Nanobody variants against a Streptomyces peptidoglycan-binding protein

The binder, a 121-residue nanobody (VHH), covers a helical face of a Streptomyces peptidoglycan-binding protein, along with an adjoining loop and the end of the chain. This surface mixes hydrophobic side chains with charged ones and exposed backbone.

Target sequence: MVNDSLMPGVPSPPPRQVGSPAPDVPDSPLPEIPGTGVLRQGDSGHGVYELQVRLLQVPNVYDGGAIDGRYGTELRAAVARFQEWYGIRGDETGVYGDNTRHALMLRTK

Starting binder sequence: AVQLQASGGGFVQPGGSLRLSCAASGFTSSRSIMGWFRQAPGKEREFVSSIYLSTGQTNYADSVKGRFTISRDNSKNTVYLQMNSLRAEDTATYYCAKFVLDSSLKLEIYWGQGTQVTVSS

Structure prediction before any mutation:
Amino acid sequence: MVNDSLMPGVPSPPPRQVGSPAPDVPDSPLPEIPGTGVLRQGDSGHGVYELQVRLLQVPNVYDGGAIDGRYGTELRAAVARFQEWYGIRGDETGVYGDNTRHALMLRTK
Amino acid sequence: AVQLQASGGGFVQPGGSLRLSCAASGFTSSRSIMGWFRQAPGKEREFVSSIYLSTGQTNYADSVKGRFTISRDNSKNTVYLQMNSLRAEDTATYYCAKFVLDSSLKLEIYWGQGTQVTVSS
């Protein structure tokens, strides 16, 4: 499930991330993206950037949240709020799984 | 090609001000977020500020709230970071970035080259 970019000279992300290390280095978009895996506290990379950008589009869920590519306690709390307020089931609370991703993508561009 | 050109860095005394600019070219959509990040030697890159290009809504890291102001000029495809009351800990290379979610459903992230800000005590 880990999708690692073949981008030259860029270190691979941790096993639970499918994001490119490129979020810290200007580079091409990642193939087989971060959005195909579960994201949780402690993860970092391109998929976490996408989660943060999308959550900022949902009112009152991630207000003032950083777009730093790191899944910290503030992001975990925001994911939990999104899940609670929109009745999302099937994923662990505060974990960005397939059900949460689907619901978020339906509500963001 | 898509490019972000950051400028406006320099040397300044503590308490001074600088204004950074980031001009974007090669983009066709205003549905994106632009932001500023910084990295000091030996430290991880940290988020500073961001702005929604469509609405003007802004976000700031706690360490810069009240001192830094991000703004936009959509007619010039440029965002600015007004940095006031600068402190030694603000010394870093500052990078701008643009986050684009257009029709692709995948986030595209574009990073500019850095501009050095040095606050000497």
């Amino acid at each position: 499930m880990v999708n690692d970019s073949l981008m030259p000279g860029v270190p691979s992300p941790p096993p639970r991330q499918v994001g490119s290390p490129a979020p810290d280095v200007p580079d091409s978009p990642l193939p087989e993206i971060p959005g195909t895996g579960v994201l949780r506290q402690g993860d970092s990379g391109h998929g976490v950037y996408e989660l943060q950008v999308r959550l900022l589009q949902v009112p009152n869920v991630y207000d003032g949240g950083a777009i730093d590519g790191r899944y910290g306690t503030e992001l975990r709390a925001a994911v939990a709020r999104f899940q609670e307020w929109y009745g999302i089931r099937g994923d662990e609370t505060g974990v960005y799984g397939d059900n949460t991703r689907h619901a978020l993508m339906l509500r963001t561009k | 090609a898509v490019q972000l050109q950051a400028s406006g860095g320099g040397f300044v005394q503590p308490g001074g001000s600088l204004r950074l600019s980031c001009a974007a070219s090669g983009f066709t959509s205003s549905r994106s977020i632009m932001g500023w990040f910084r990295q000091a030697p030996g430290k991880e890159r940290e988020f500073v500020s961001s702005i929604y290009l469509s609405t003007g809504q802004t976000n700031y890291a706690d360490s810069v709230k009240g001192r830094f102001t991000i703004s936009r000029d959509n007619s010039k495809n440029t965002v600015y970071l007004q940095m006031n009351s600068l402190r030694a800990e603000d010394t870093a290379t500052y990078y701008c970035a643009k986050f684009v979610l257009d029709s692709s459903l995948k986030l595209e992230i574009y990073w500019g080259q850095g501009t050095q800000v040095t606050v000497s005590s």

The structures and the changes in binding described here are all predictions, with no measurement behind them. Numbering runs sequentially along each chain, not by an antibody scheme. Every edit is in the binder, and each candidate is made from and compared with the parent, meaning the best design so far.

Candidate 1 combines N59Y and F99M. In CDR2, Asn59 hydrogen-bonds to the backbone of target Gly64, while Phe99 in CDR3 rests against target Tyr49, Val53 and Ile67. The result is a large predicted loss. The model cannot place this binder reliably, and either edit could be responsible.

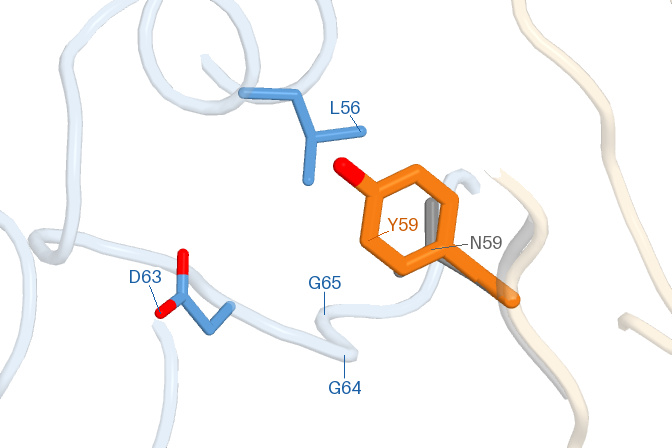
N59Y overlaid on the parent's pose near target Asp63, Gly64 and Gly65, with the old side chain in gray, the new one in orange and target residues in blue. Dashes in these pictures mark polar contacts in a single prediction; the text goes by what most predictions agree on, which may be fewer bonds.

Candidate 2 makes F99L alone, replacing the ring that meets target Tyr49, Val53 and Ile67. It is far less likely to bind, by the model, and no dependable pose emerges. Leucine is also hydrophobic, so the patch probably needs the size or flat shape of phenylalanine.

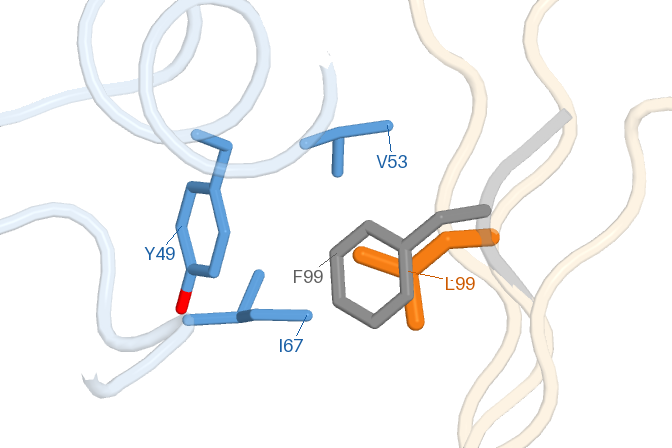
F99L beside target Tyr49, Val53 and Ile67.

Candidate 3 carries L101D in CDR3, where leucine lies against target Glu50, Arg54 and Lys109. The edit is predicted to destabilize the complex greatly. There is no trustworthy pose to inspect, but a carboxylate may be costly to bury here, particularly near the negative charge of target Glu50.

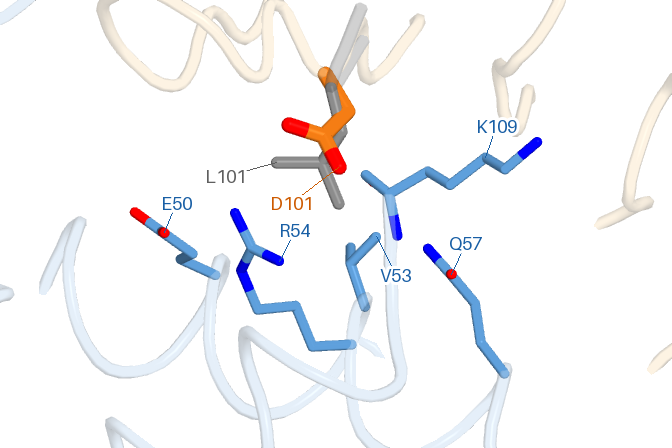
L101D overlaid on the parent's pose among target Glu50, Arg54 and Lys109.

Candidate 4 pairs R31N with Y52R. Arg31 in CDR1 sits near the similarly charged target Lys109, and Tyr52 in CDR2 contacts target Leu56. The pair gives a large predicted gain and becomes the parent. Asn31 only grazes target Lys109, as Arg52 does target Val53, Leu56 and Gln57. The binder shifts, so that its Leu107 gains a backbone hydrogen bond to target Glu50 and its Ile33 leaves target Val53. Relief of charge repulsion is a plausible reason, though neither edit is tested alone.

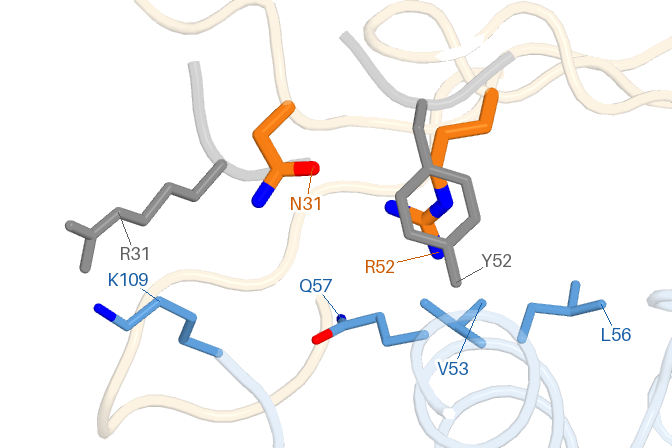
Y52R and R31N with target Val53, Leu56, Gln57 and Lys109.

Candidate 5 makes N59S, shortening an asparagine that now hydrogen-bonds to the backbone of target Gly64 and Gly65. This is predicted to stabilize the complex and is carried forward. In a shifted pose, serine keeps the bond to Gly65 and still lies against Gly64. Since a hydrogen bond is lost, the benefit may come from an easier fit of a small polar group against this loop.

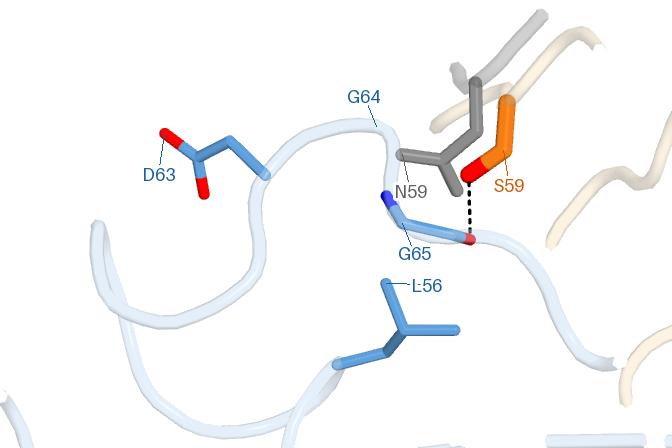
N59S next to target Asp63, Gly64 and Gly65.

Candidate 6 combines S59N and L105F. Ser59 holds the target's glycine pair, while Leu105 in CDR3 touches target Met105 and makes a backbone hydrogen bond to target Arg54. A predicted loss follows. Asn59 bonds to both glycines again, but the pose moves and the backbone bonds to target Arg54 and Glu50 disappear. Undoing the previous edit probably accounts for at least part of the loss.

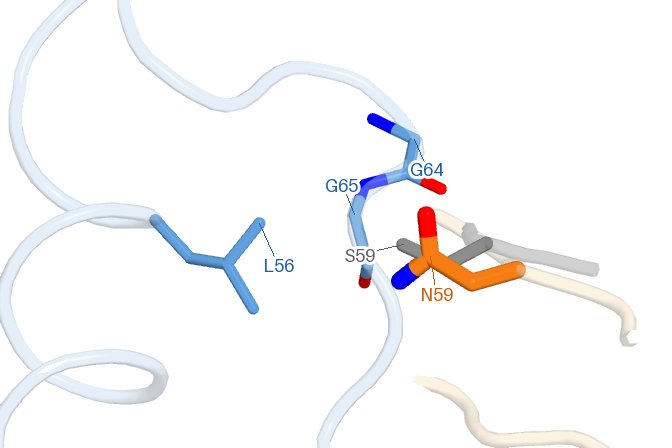
S59N with target Leu56, Gly64 and Gly65.

Candidate 7 makes L107Y in CDR3. The leucine nestles against target Tyr49, Glu50 and Val53, and its backbone hydrogen-bonds to target His46 and Glu50. By the model, binding becomes much less likely, with no reliable placement. Tyrosine may simply be too large for this spot on the helix.

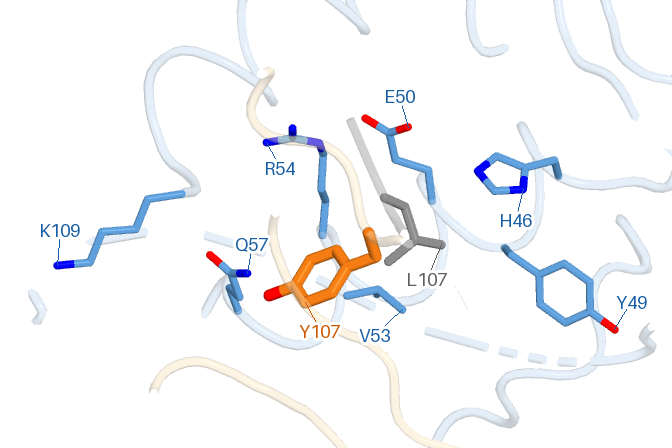
L107Y overlaid on the parent's pose near target His46, Tyr49, Glu50 and Val53.

Candidate 8 joins S59L to L105F, changing the serine bonded to target Gly65 and the leucine beside target Arg54 and Met105. The predicted loss is large. Phe105 keeps both of those contacts, whereas Leu59 touches target Leu56 and Gly64 but has no side-chain hydrogen bond to offer. Only position 59 separates this design from candidate 6, which suggests that the loop prefers a polar partner.

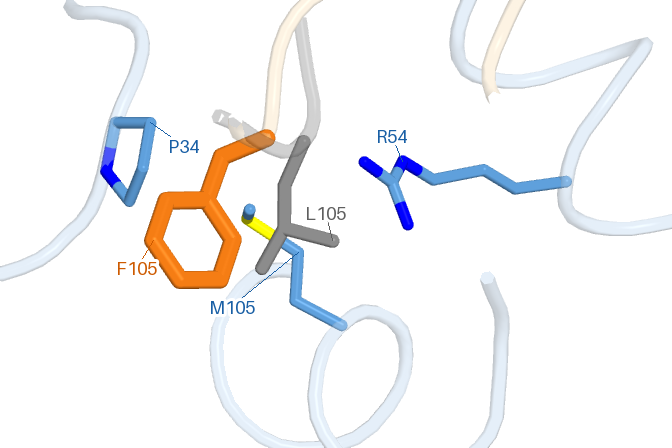
L105F near target Pro34, Arg54 and Met105, with the parent overlaid on the new pose.

Candidate 9 carries R52P and T58Q, both in CDR2. Arg52 brushes target Val53, Leu56 and Gln57, and Thr58 just reaches target Gly64. Together the edits are predicted to destabilize the complex. The pose shifts, Pro52 has no lasting contact, and Gln58 stays marginal. Such light contacts explain little, although proline might distort the binder's loop.

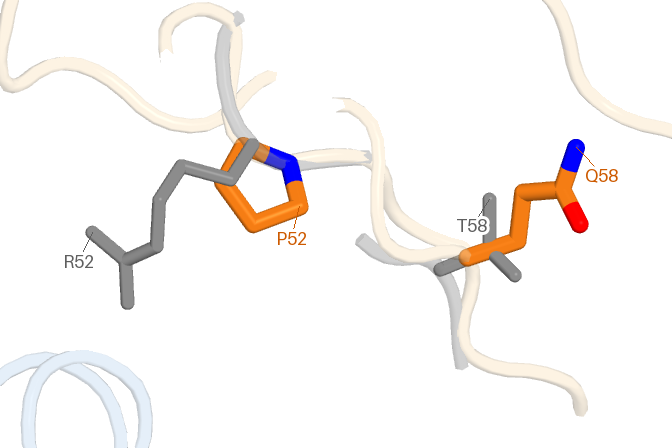
R52P and T58Q, with the parent overlaid on the new pose and no target residue near enough to draw.

Candidate 10 makes L101S, removing a side chain that contacts target Glu50, Val53, Arg54 and Lys109. Predicted binding is about unchanged, and the parent stays. Ser101 hydrogen-bonds to the backbone of target Lys109, while binder Leu107 loses its bond to target Glu50. The new polar contact may offset what is given up.

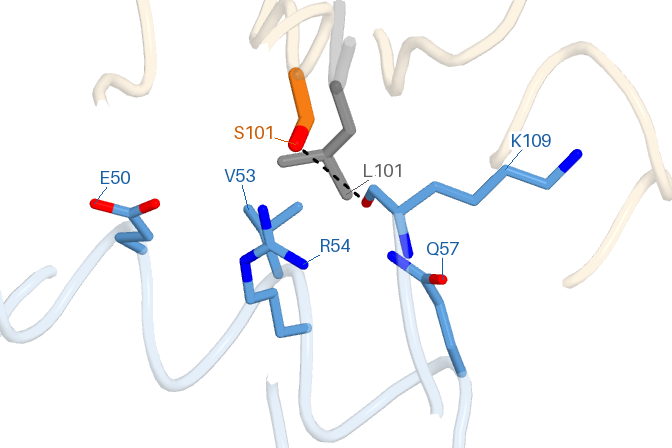
L101S among target Glu50, Val53, Arg54 and Lys109.

Candidate 11 pairs S59Q, at the serine on the target's glycines, with L101Y, at the leucine between the target's helix and Lys109. The model rates it about as likely to bind as the parent, which is retained. Gln59 lies against target Leu56, Gly64 and Gly65, and Tyr101 against target Val53, Gln57 and Lys109. In the shifted pose, this packing may balance the lost hydrogen bonds to target Gly65 and Glu50.

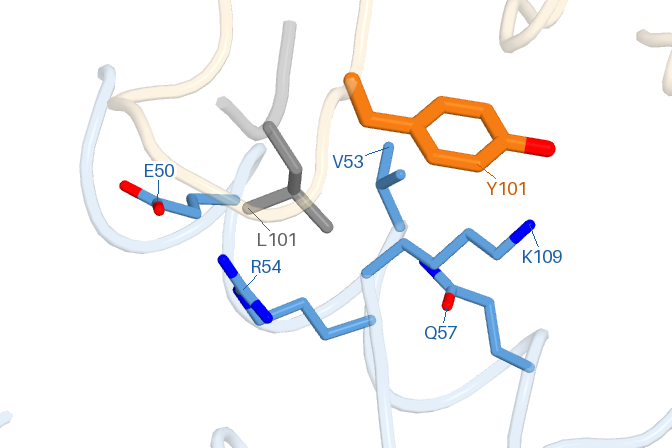
L101Y with target Val53, Gln57 and Lys109.

Candidate 12 combines L105G and L107Y. Leu105 meets target Arg54 and Met105, and Leu107 meets target His46, Tyr49, Glu50 and Val53. The complex is predicted to be greatly destabilized. The binder adopts a different pose, with backbone-to-backbone hydrogen bonds from Gly105 to target Asn60 and from Tyr107 to target Leu56. As in candidate 7, tyrosine seems not to fit the original site, and glycine may also loosen CDR3.

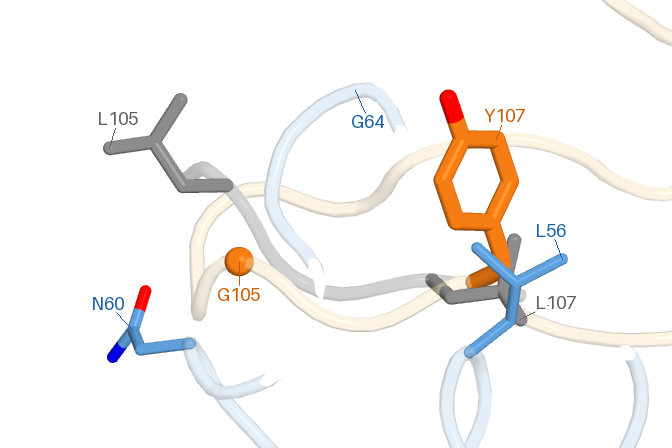
L107Y and L105G near target Leu56, Asn60 and Gly64, with the parent overlaid on the new pose.

Candidate 13 carries L101F and K106P in CDR3. Leu101 contacts target Glu50, Val53, Arg54 and Lys109, while Lys106 only skims target Glu50. This is a predicted gain, and both edits pass into the parent. The pose adjusts, Phe101 settles against target Val53, Gln57 and Lys109, and binder Ser103 also reaches that lysine. Pro106 hardly contacts the target. The ring may cover the surface better, or proline may steady the loop, but their contributions cannot be separated.

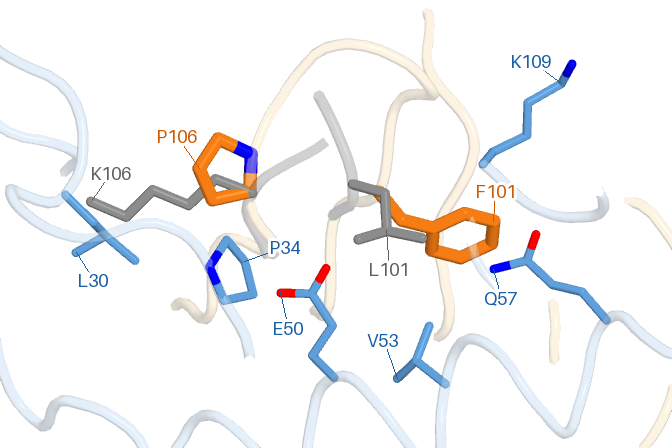
L101F and K106P near target Glu50, Val53, Gln57 and Lys109, with the parent overlaid on the new pose.

Candidate 14 makes N31D and E108M. Asn31 lightly touches target Lys109, and Glu108 in CDR3 has no consistent partner. Predicted binding stays roughly level, so neither edit is kept. Neither new residue engages the target steadily, although a shift brings binder Phe37 against target Tyr49. Both positions appear peripheral.

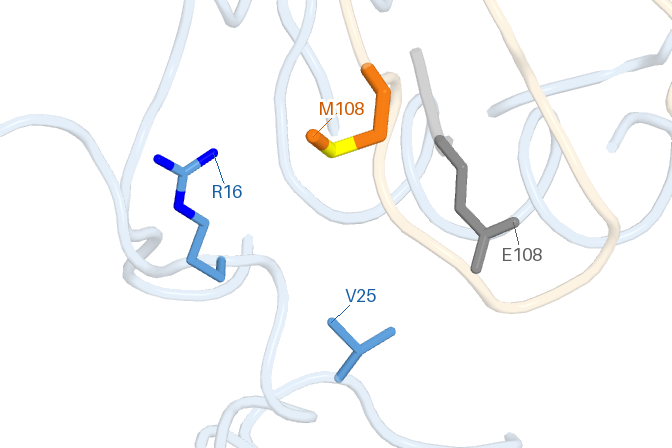
E108M with target Arg16 and Val25.

Candidate 15 pairs S103R with Y110F in CDR3. Ser103 lies against target Lys109, and Tyr110 makes no persistent contact. The outcome is a large predicted loss. Arg103 still meets the lysine, Phe110 stays off the target, and binder Leu107 adds packing against target His46. Positive charge beside the lysine is a likely cause, echoing candidate 4, though an effect of Y110F cannot be excluded.

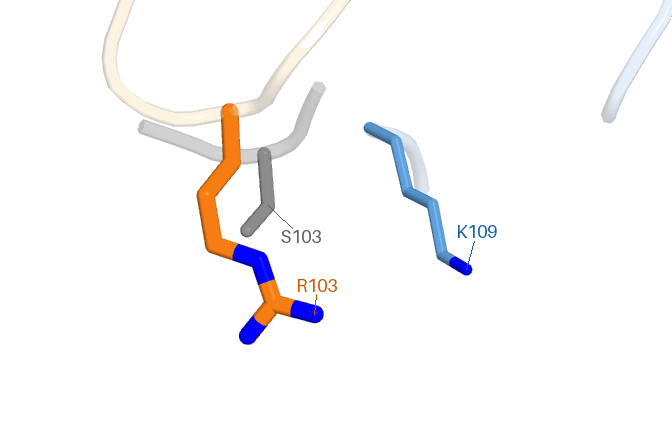
S103R beside target Lys109.

Candidate 16 combines F99Y and F101G. Phe99 covers target Tyr49, Val53 and Ile67, and Phe101 covers target Val53, Gln57 and Lys109. The model finds this binder far less likely to bind and settles on no clear pose. A hydroxyl in a hydrophobic patch, the missing ring at 101 or a more flexible loop could each contribute.

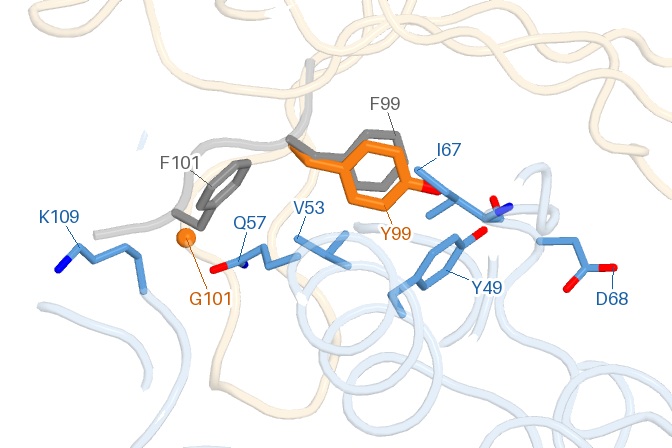
F99Y and F101G overlaid on the parent's pose near target Tyr49, Val53, Ile67 and Lys109.

Candidate 17 carries N31H and S50R. Asn31 is at the edge of target Lys109, and Ser50 in CDR2 scarcely reaches target Ile67. The edits are predicted to destabilize the complex severely. His31 has no steady partner, while Arg50 presses on target Leu56 and Ile67 and bonds to the backbone of target Gly65. The binder moves, its Ser59 losing the bond to that glycine and its Ile33 losing a regained contact with target Val53. Arginine probably crowds its neighbors out of place.

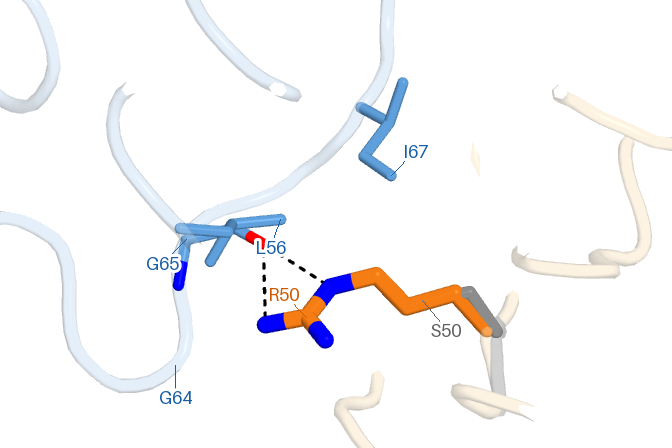
S50R near target Leu56, Gly65 and Ile67, with the parent overlaid on the new pose.

Candidate 18 makes F101I and Y110A, replacing the ring on target Val53, Gln57 and Lys109 and a tyrosine with no stable target contact. A large predicted loss results, without a credible pose. Branched isoleucine may fit poorly, or Tyr110 may support CDR3 from within the binder.

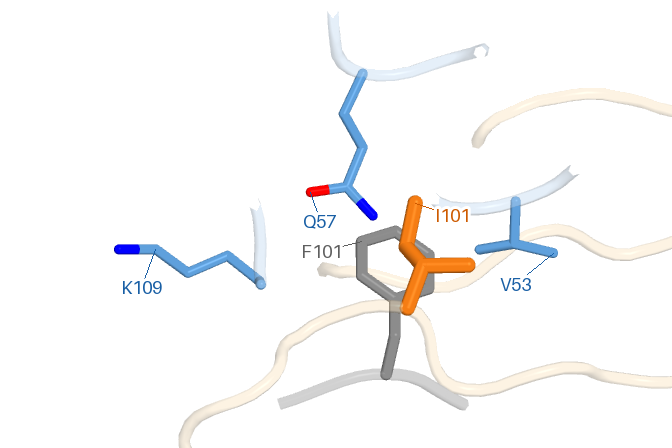
F101I overlaid on the parent's pose beside target Val53, Gln57 and Lys109.

The best design overall is candidate 13, which carries R31N, Y52R, N59S, L101F and K106P. It shows a large predicted gain over the start, and its interface is modelled with confidence.

Final binder sequence: AVQLQASGGGFVQPGGSLRLSCAASGFTSSNSIMGWFRQAPGKEREFVSSIRLSTGQTSYADSVKGRFTISRDNSKNTVYLQMNSLRAEDTATYYCAKFVFDSSLPLEIYWGQGTQVTVSS

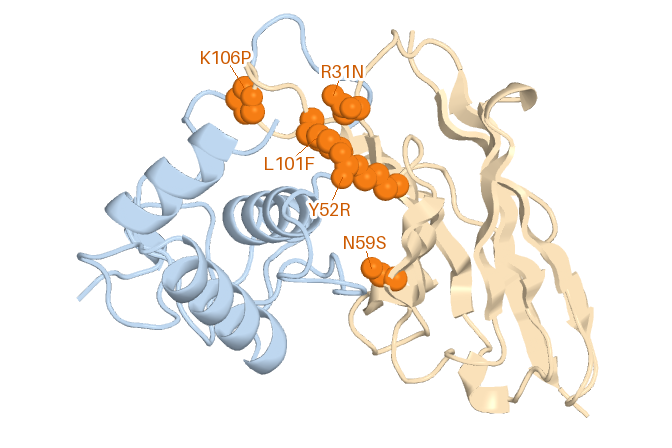
The whole final complex, with the target in pale blue, the binder in pale orange and side chains that differ from the start as orange spheres.

The predictions favor a binder that covers target Tyr49, Val53 and Ile67 with closely fitting hydrophobic side chains. Phe99 and Leu107 are central, as a single edit at either brings a large predicted loss. Binder Ile33, Phe37, Phe47 and Ile109 extend that surface, and framework Glu44 and Arg45 meet target Arg70 through a salt bridge and a backbone hydrogen bond, though none of these is varied.

Around that core, the predictions favor a small polar residue at binder position 59, facing the target's glycines. Position 101 tolerates leucine or serine and does best as phenylalanine accompanied by Pro106. They argue against leucine at 99, aspartate at 101 and tyrosine at 107. On the weaker evidence of paired edits, they also favor keeping Tyr110 and avoiding bulk at 50, proline at 52, leucine at 59, and positive charge at 31 or 103, next to target Lys109.